# Designing a nanobody against ribosomal protein bS6

The starting design is a nanobody (VHH) modeled against bS6, a protein of the small ribosomal subunit, here from the Terrabacteria group. All structures and effects on binding are computed, and none has been tested by experiment.

Target sequence: MRKYEIMYVIRPTVLEEARPQVIADLNEIFTSRGGELLDVNEWGMRDLAYEIQKHKKGYYVVLSVNCNDEARAEFDRVVRIREDIIRHLIIRDER

Starting nanobody: QVQLVESGGGSAQPGGSLRLSCAVSGSFSGIFRMGWFRQAPGKQRELVARIWKIADELNYADSVKGRFTISRDNGWNTVYLQSNSLKPEDSAVYYCNVLVYDESGEDVDNYWGQGTQVTVSS

Backbone model:
């Protein structure tokens, strides 16, 4: 088990009422594999530092998680193929 | 290459204040996150406060909320920690931590300062 800080960005065209299910689906990757969500913060709609897939905005979610390598790898795999996630970053928490 | 220089540490009485500074110099693509961590003898390093550039979002450890304030200059060349209402349990080595984007912009490089001692007398 290791702690990770994860940021991901939901495509701005995903409807507000659809975003909770996207977030829940991604959280379940960790909780279904013995992980613990330490914190989940929705930063909301923000300007991107640069254009991604022709978007200039995105809905930011930042979470802290304690999980095994299988869960981290599955999260990475899923967010790379989902059409509604336009960017992600996984940082090992060195606490 | 990135270099971090911490300053502003030292001794304080309970209830006192210190202002820590961390100057970032060198060559880098851009700032992702700046922050402060601390480590007391025999304990694990713990987050104190951090600030993300992209969202201007702040995060504080529960133990310092309401007492400590993280800030930065307009150019993101210096991050500060205003540490008020200091307690003996705040005594630790405080480390500046800076994450910068790599050349691809898809990942980050992690940098740590050498640390500055903060001692709050009992």
């Amino acid at each position: 088990m290791r702690k990770y800080e994860i940021m991901y960005v939901i495509r701005p065209t995903v409807l507000e009422e659809a975003r909770p299910q996207v977030i829940a689906d991604l959280n379940e990757i960790f909780t279904s594999r013995g992980g613990e969500l330490l914190d989940v913060n929705e930063w909301g709609m923000r300007d991107l530092a640069y254009e991604i897939q022709k978007h200039k905005k995105g809905y930011y979610v930042v979470l802290s998680v304690n999980c095994n390598d299988e869960a981290r790898a599955e999260f990475d795999r899923v967010v790379r193929i989902r059409e509604d996630i336009i960017r992600h970053l996984i940082i090992r928490d060195e606490r | 290459q990135v270099q971090l220089v911490e300053s502003g540490g030292g001794s304080a009485q309970p209830g006192g204040s210190l202002r820590l500074s961390c100057a970032v110099s060198g060559s880098f693509s851009g700032i992702f996150r700046m922050g402060w961590f601390r480590q007391a003898p025999g304990k694990q390093r713990e987050l104190v406060a951090r600030i993300w550039k992209i969202a201007d979002e702040l995060n504080y450890a529960d133990s310092v909320k309401g007492r400590f304030t993280i800030s930065r200059d307009n150019g993101w060349n210096t991050v500060y920690l205003q540490s008020n209402s200091l307690k003996p349990e705040d005594s630790a080595v405080y480390y500046c931590n800076v994450l910068v984007y790599d050349e691809s912009g898809e990942d980050v490089d992690n940098y740590w300062g050498q640390g500055t001692q903060v001692t709050v007398s009992s």

Residues are numbered sequentially along each chain, without an antibody numbering scheme.

The nanobody sits mainly on the target's β-strands. Its R33 and R50 form salt bridges with target E5, and its E57 forms one with target R46. The binder's CDR2 loop lies against target W43, R46 and Y60, while F32 in CDR1 covers target M7, L89 and I91. In CDR3, L99 and V108 also meet target I91.

## 1. Y101V/G105W

With Y101V/G105W, the binder likely ranks far above the starting design. The pose shifts. In CDR3, Y101 only grazes target R87, whereas V101 rests on target L89. G105 offers a backbone hydrogen bond to target R87; W105 instead spreads across target M7, V9, R87, H88 and L89. Burying this largely nonpolar patch plausibly helps, although the two mutations cannot be judged separately. Both are carried forward.

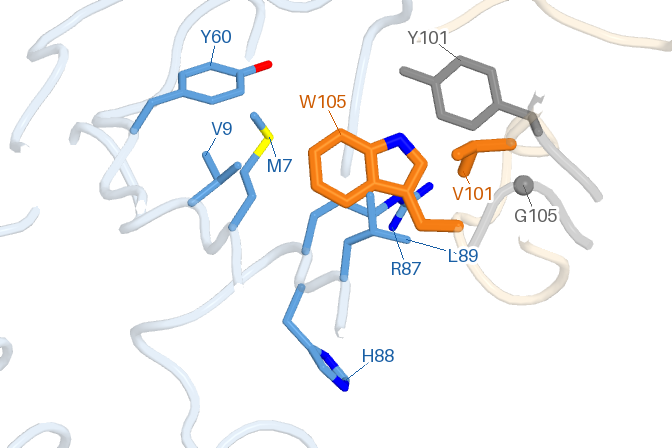
Y101V/G105W near target M7, V9, R87 and L89, with the old binder laid onto the new pose, old side chains gray, new ones orange and target residues blue. Only one of the repeated predictions is pictured each time, with dashes for its possible hydrogen bonds; a bond that most other predictions lack is treated as absent in the text.

## 2. I54V/W105Y

The I54V/W105Y mutant is predicted to engage the target less strongly than the best design so far. Valine, a carbon shorter than isoleucine, no longer reaches target M7 from CDR2. Y105 keeps target R87 and L89 and finds Y50, but leaves M7, V9 and H88. The smaller side chains seem to cover the strands less well.

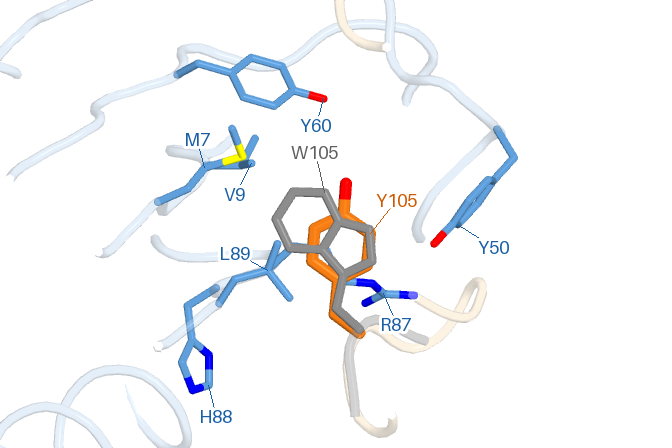
W105Y beside target M7, V9, Y50, R87 and L89.

## 3. V101M/E103Q/V108K

When V101M/E103Q/V108K is modeled, the complex is greatly destabilized. No reliable pose emerges. Before mutation, binder V101 and V108 touch target L89, and E103 lies against target Y50. A charged lysine may suit the leucine poorly, but there are no trustworthy new contacts to confirm this.

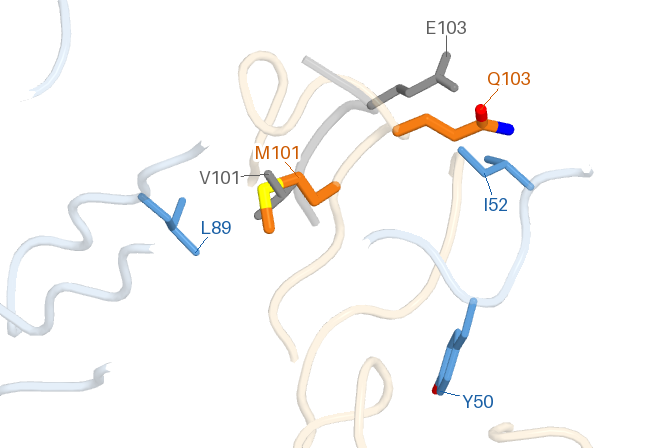
E103Q and V101M with target Y50, I52 and L89.

## 4. R33I/I54V/N110V

With R33I/I54V/N110V, the binder likely falls far below the best design so far. Isoleucine cannot preserve R33's salt bridge to target E5, V54 loses target W43 and R46, and V110 has no steady partner. The pose shifts, and new contacts from binder W52 and A55 apparently fail to compensate.

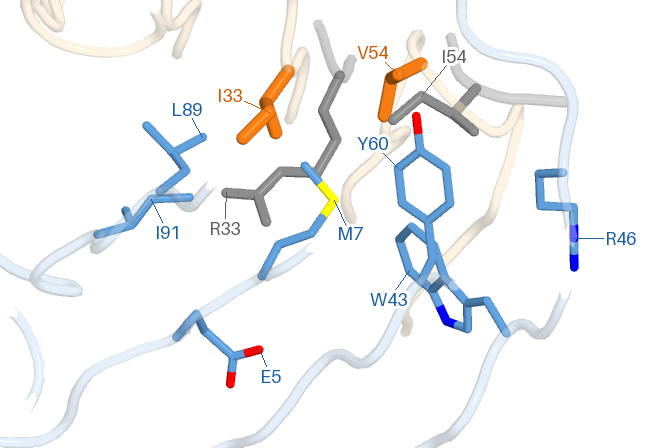
I54V and R33I among target E5, M7, W43, R46 and Y60.

## 5. F32Y/E103T

The F32Y/E103T mutant is expected to bind more weakly than the best design so far. Y32 gains a hydrogen bond to target E5 and contact with I91, but T103 loses target Y50. Binder residues 32, 52 and 54 all lose target M7, so the new polar contact may come at the expense of nonpolar packing.

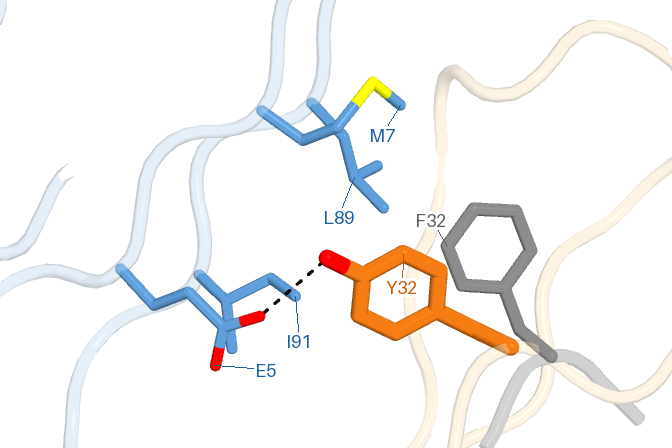
F32Y beside target E5, M7, L89 and I91.

## 6. R50S/I54W

Modeling R50S/I54W gives a much less stable complex. Its pose is uncertain. Serine lacks the charge that pairs binder R50 with target E5, and tryptophan may be too bulky for I54's place among target M7, W43, R46 and Y60.

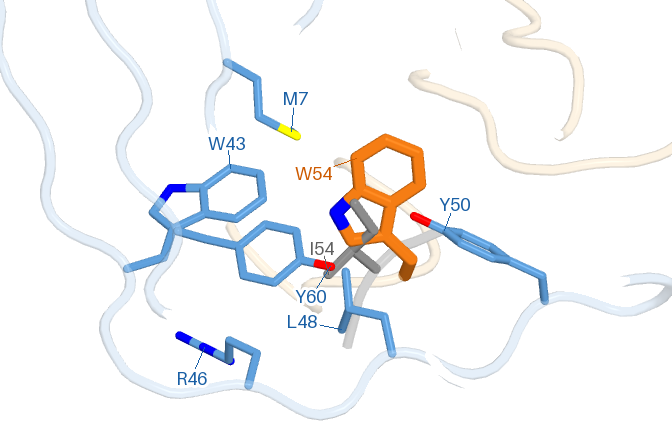
I54W with target M7, W43, R46 and Y60.

## 7. W52R/I54L/E103M

With W52R/I54L/E103M, the binder likely ranks well below the best design so far. The model cannot place it reliably. Arginine replaces an aromatic ring that lies on target M7 and W43, while leucine alters the branching at position 54. Both could disturb CDR2 packing, and the change at 103, beside target Y50, may also contribute.

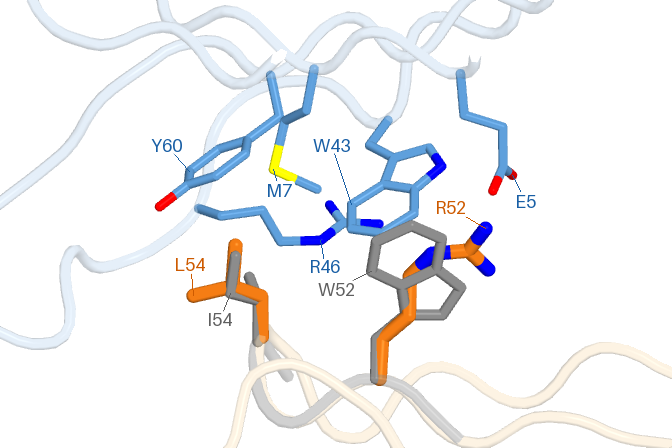
I54L and W52R near target E5, M7 and W43, with the mutant laid onto the earlier pose.

## 8. I54L/W105F/V108F

The I54L/W105F/V108F mutant is predicted to engage the target far less strongly than the best design so far. No dependable pose is found. All three positions stay hydrophobic, which suggests that shape matters too: phenylalanine is smaller than W105 and much larger than V108, both of which contact target L89.

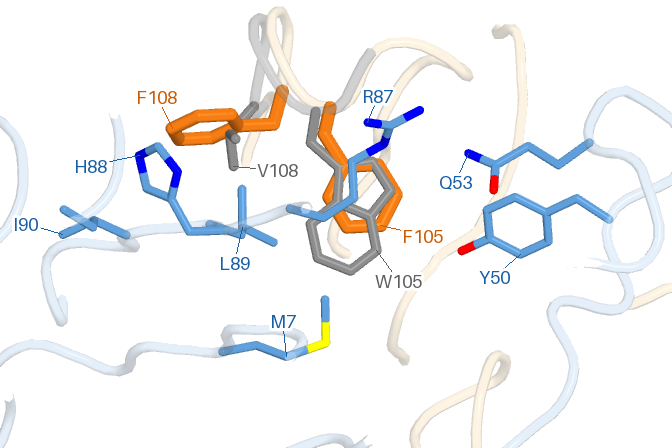
W105F and V108F with target M7, R87, H88 and L89.

## 9. A55F/E57L/N110K

When A55F/E57L/N110K is modeled, the complex is destabilized. F55 reaches target W43, R46, L48 and Y60, where alanine only brushes R46, and K110 hydrogen-bonds to the backbone of target R92. However, L57 gives up the salt bridge to target R46, binder I54 loses that residue too, and binder E103 leaves target Y50. These mixed changes do not clearly explain the decline.

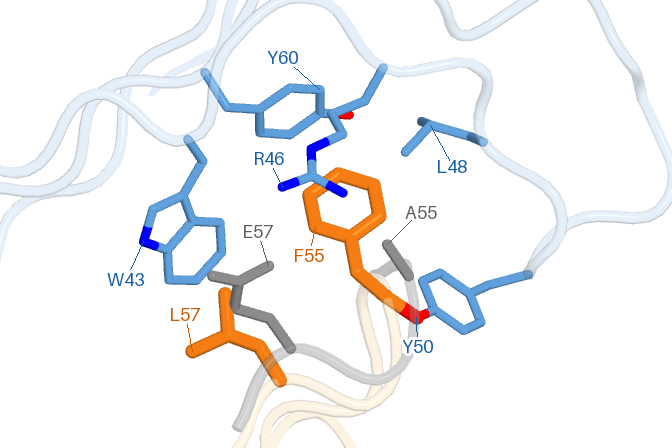
A55F and E57L beside target W43, R46, L48 and Y60.

## 10. F32L/R33M/I54K

With F32L/R33M/I54K, the binder likely ranks far behind the best design so far. Its placement is unresolved. The mutations remove a ring from target M7 and L89, take a positive partner from target E5, and put a charge into I54's largely nonpolar site. Any of these could be costly.

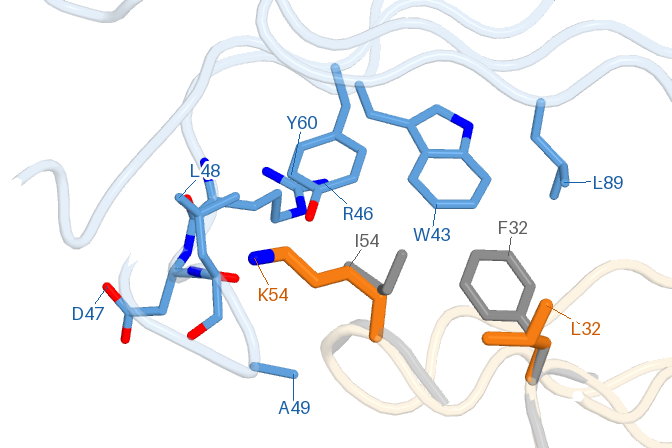
I54K and F32L near target W43, R46, Y60 and L89, with the mutant laid onto the earlier pose.

## 11. R50N/W105Q

The R50N/W105Q mutant is expected to bind much more weakly than the best design so far. Neither new amide keeps steady contact with the target. The salt bridge from position 50 to target E5 disappears along with all of the tryptophan's packing, and binder I54 loses target W43 and R46. Both binder loops appear to loosen.

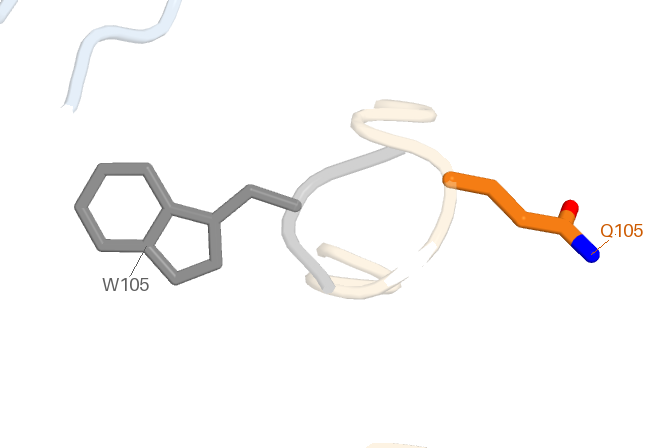
W105Q, with the old binder laid onto the new pose and no target residue close enough to draw.

## 12. R33H/L99F/E106I

When R33H/L99F/E106I is modeled, the complex loses much of its stability. No convincing pose remains. Histidine is short and mostly neutral, a doubtful substitute for arginine at target E5. Isoleucine cannot keep E106's salt bridge to R80 on a target helix, and F99 may crowd target I91.

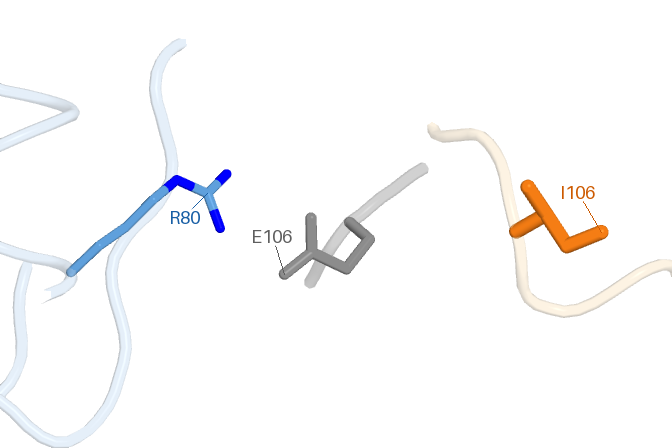
E106I near target R80, with the mutant laid onto the earlier pose.

## 13. E57V/V101F/E103L

With E57V/V101F/E103L, the binder likely sits far below the best design so far. V57 retains target W43 but not the salt bridge to R46. F101 trades target L89 for Y50, which L103 no longer touches. In the shifted pose, binder W105 loses target M7 and V9, perhaps because the altered CDR3 seats it differently.

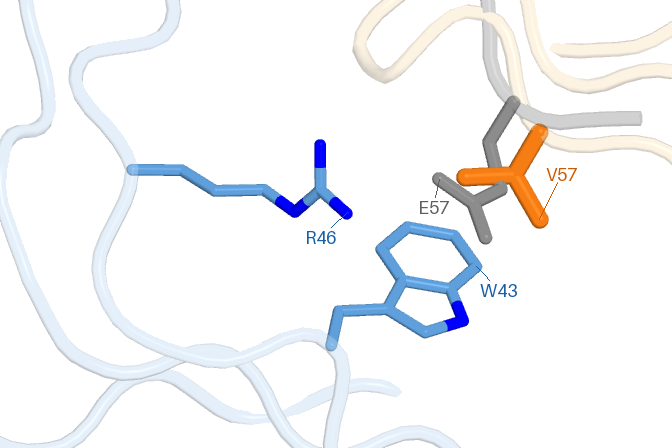
E57V beside target W43 and R46.

## 14. I54Y/E103M/W105H

The I54Y/E103M/W105H mutant is predicted to hold the target much less strongly than the best design so far. The pose is unreliable. Tyrosine adds bulk at position 54, histidine offers less nonpolar surface than W105 to target M7 and L89, and methionine removes the charge beside target Y50. Their individual effects are unknown.

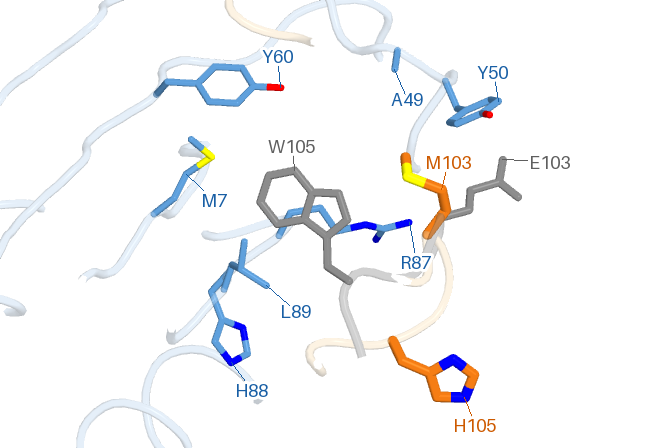
W105H and E103M near target M7, Y50, R87 and L89, with the mutant laid onto the earlier pose.

## 15. I31P/K53S/W105G

Modeling I31P/K53S/W105G sharply destabilizes the complex. The binder has no well-defined position. Its I31 and K53 make no steady target contact beforehand, so losing the tryptophan's packing is the simplest explanation, although proline could also distort CDR1.

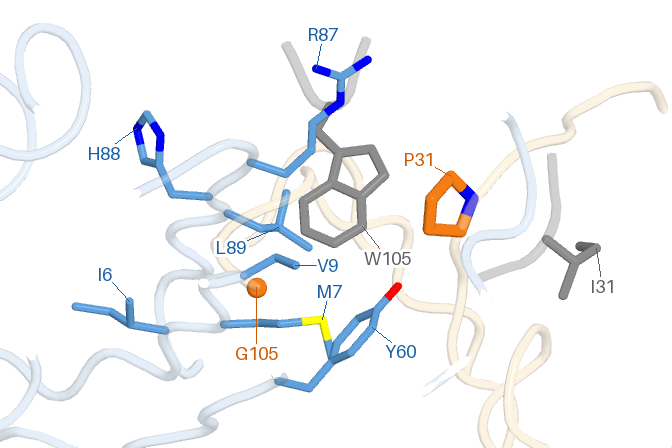
W105G and I31P with target M7, V9, R87 and L89, the mutant laid onto the earlier pose.

## 16. R33H/W52M

With R33H/W52M, the binder likely ranks far lower than the best design so far. The model settles on no trustworthy pose. Position 33 again loses the arginine that pairs with target E5, and flexible methionine may not replace W52's flat ring against target M7 and W43.

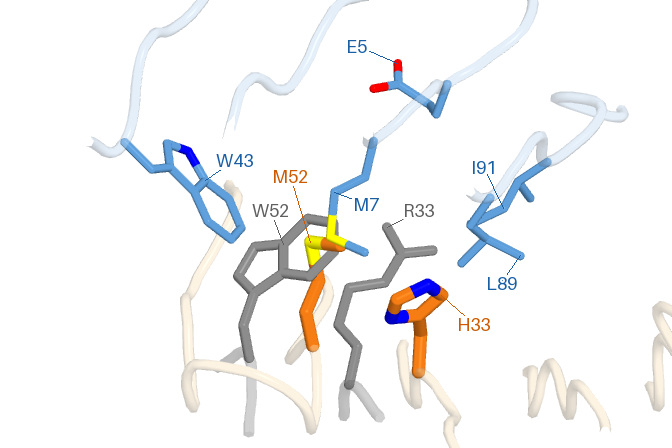
W52M and R33H with target E5, M7 and W43.

## 17. R50K/E57M/N110M

The R50K/E57M/N110M mutant is predicted to engage the target more strongly than the best design so far. K50 preserves the salt bridge to target E5. M57 stays on target W43 without the bridge to R46, and M110 lies against target E94, which asparagine scarcely reaches. Binder A55 also settles on target R46, W105 adds target Y60, and E103 gains a backbone hydrogen bond to target R87. Retained charge pairing with broader packing may explain the gain. All three mutations are carried forward.

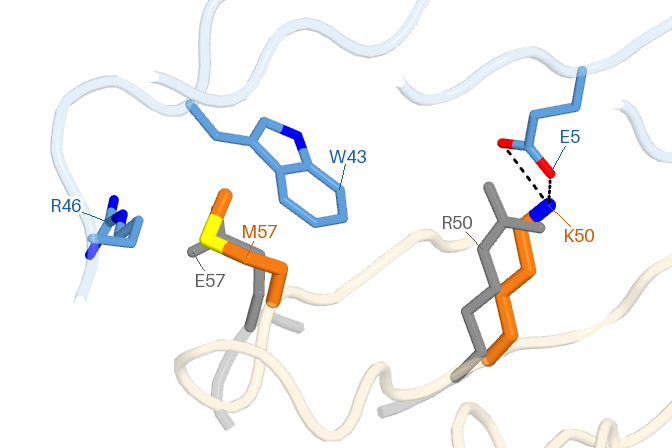
E57M and R50K beside target E5, W43 and R46.

## 18. M57E/V100A/W105G

When M57E/V100A/W105G is modeled, the complex is far less stable than that of the best design so far, now mutant 17. No credible pose results. Glutamate at 57 is tolerated in mutant 1, and binder V100 has no steady target contact. Suspicion therefore falls on removing W105 from the target's strands, though that mutation is not isolated.

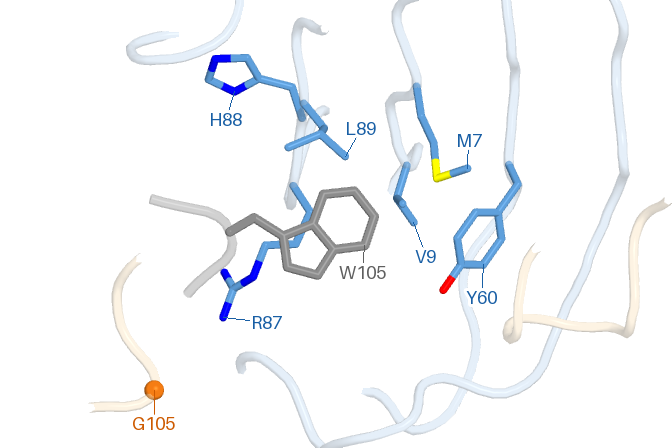
W105G near target M7, V9, Y60, R87 and L89, with the mutant laid onto the earlier pose.

## What the target favors

The best design overall is mutant 17, which carries R50K/E57M/Y101V/G105W/N110M relative to the start. It is predicted to bind far better than the starting nanobody, with moderate confidence in the modeled interface.

Final nanobody: QVQLVESGGGSAQPGGSLRLSCAVSGSFSGIFRMGWFRQAPGKQRELVAKIWKIADMLNYADSVKGRFTISRDNGWNTVYLQSNSLKPEDSAVYYCNVLVVDESWEDVDMYWGQGTQVTVSS

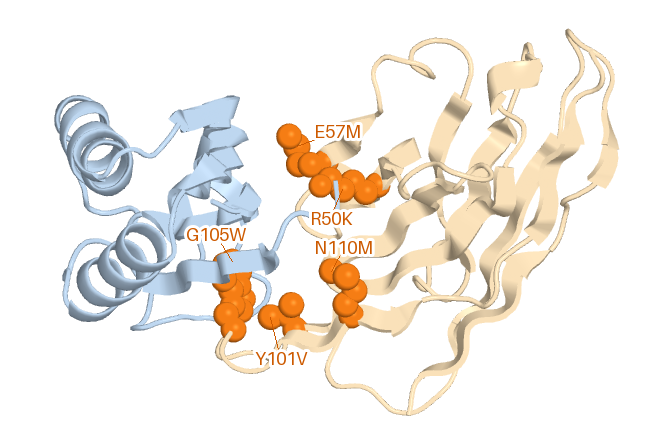
The final complex, with the target pale blue, the binder pale orange and side chains that differ from the start as orange spheres.

Because the mutations come in groups, preferences at single positions remain inferences. The predictions favor broad, well-fitted nonpolar cover of the target's strands. Binder W105 spans target M7, V9, Y60, R87, H88 and L89, while W52 and I54 cover the area around target M7 and W43. Every mutant replacing one of these three fares worse. Binder F32, V101 and V108 complete the packing on target L89, and L99 covers target I91.

The predictions also favor complementary charges around this core: binder R33 and a lysine or arginine at 50 for target E5, and binder E106 for target R80. The salt bridge to target R46 appears dispensable, since the final design has methionine at 57, resting on target W43.

The changes to avoid, on these predictions, are shrinking either tryptophan, altering the size or branching of I54, putting charge or extra bulk against target L89, and removing a positive partner of target E5.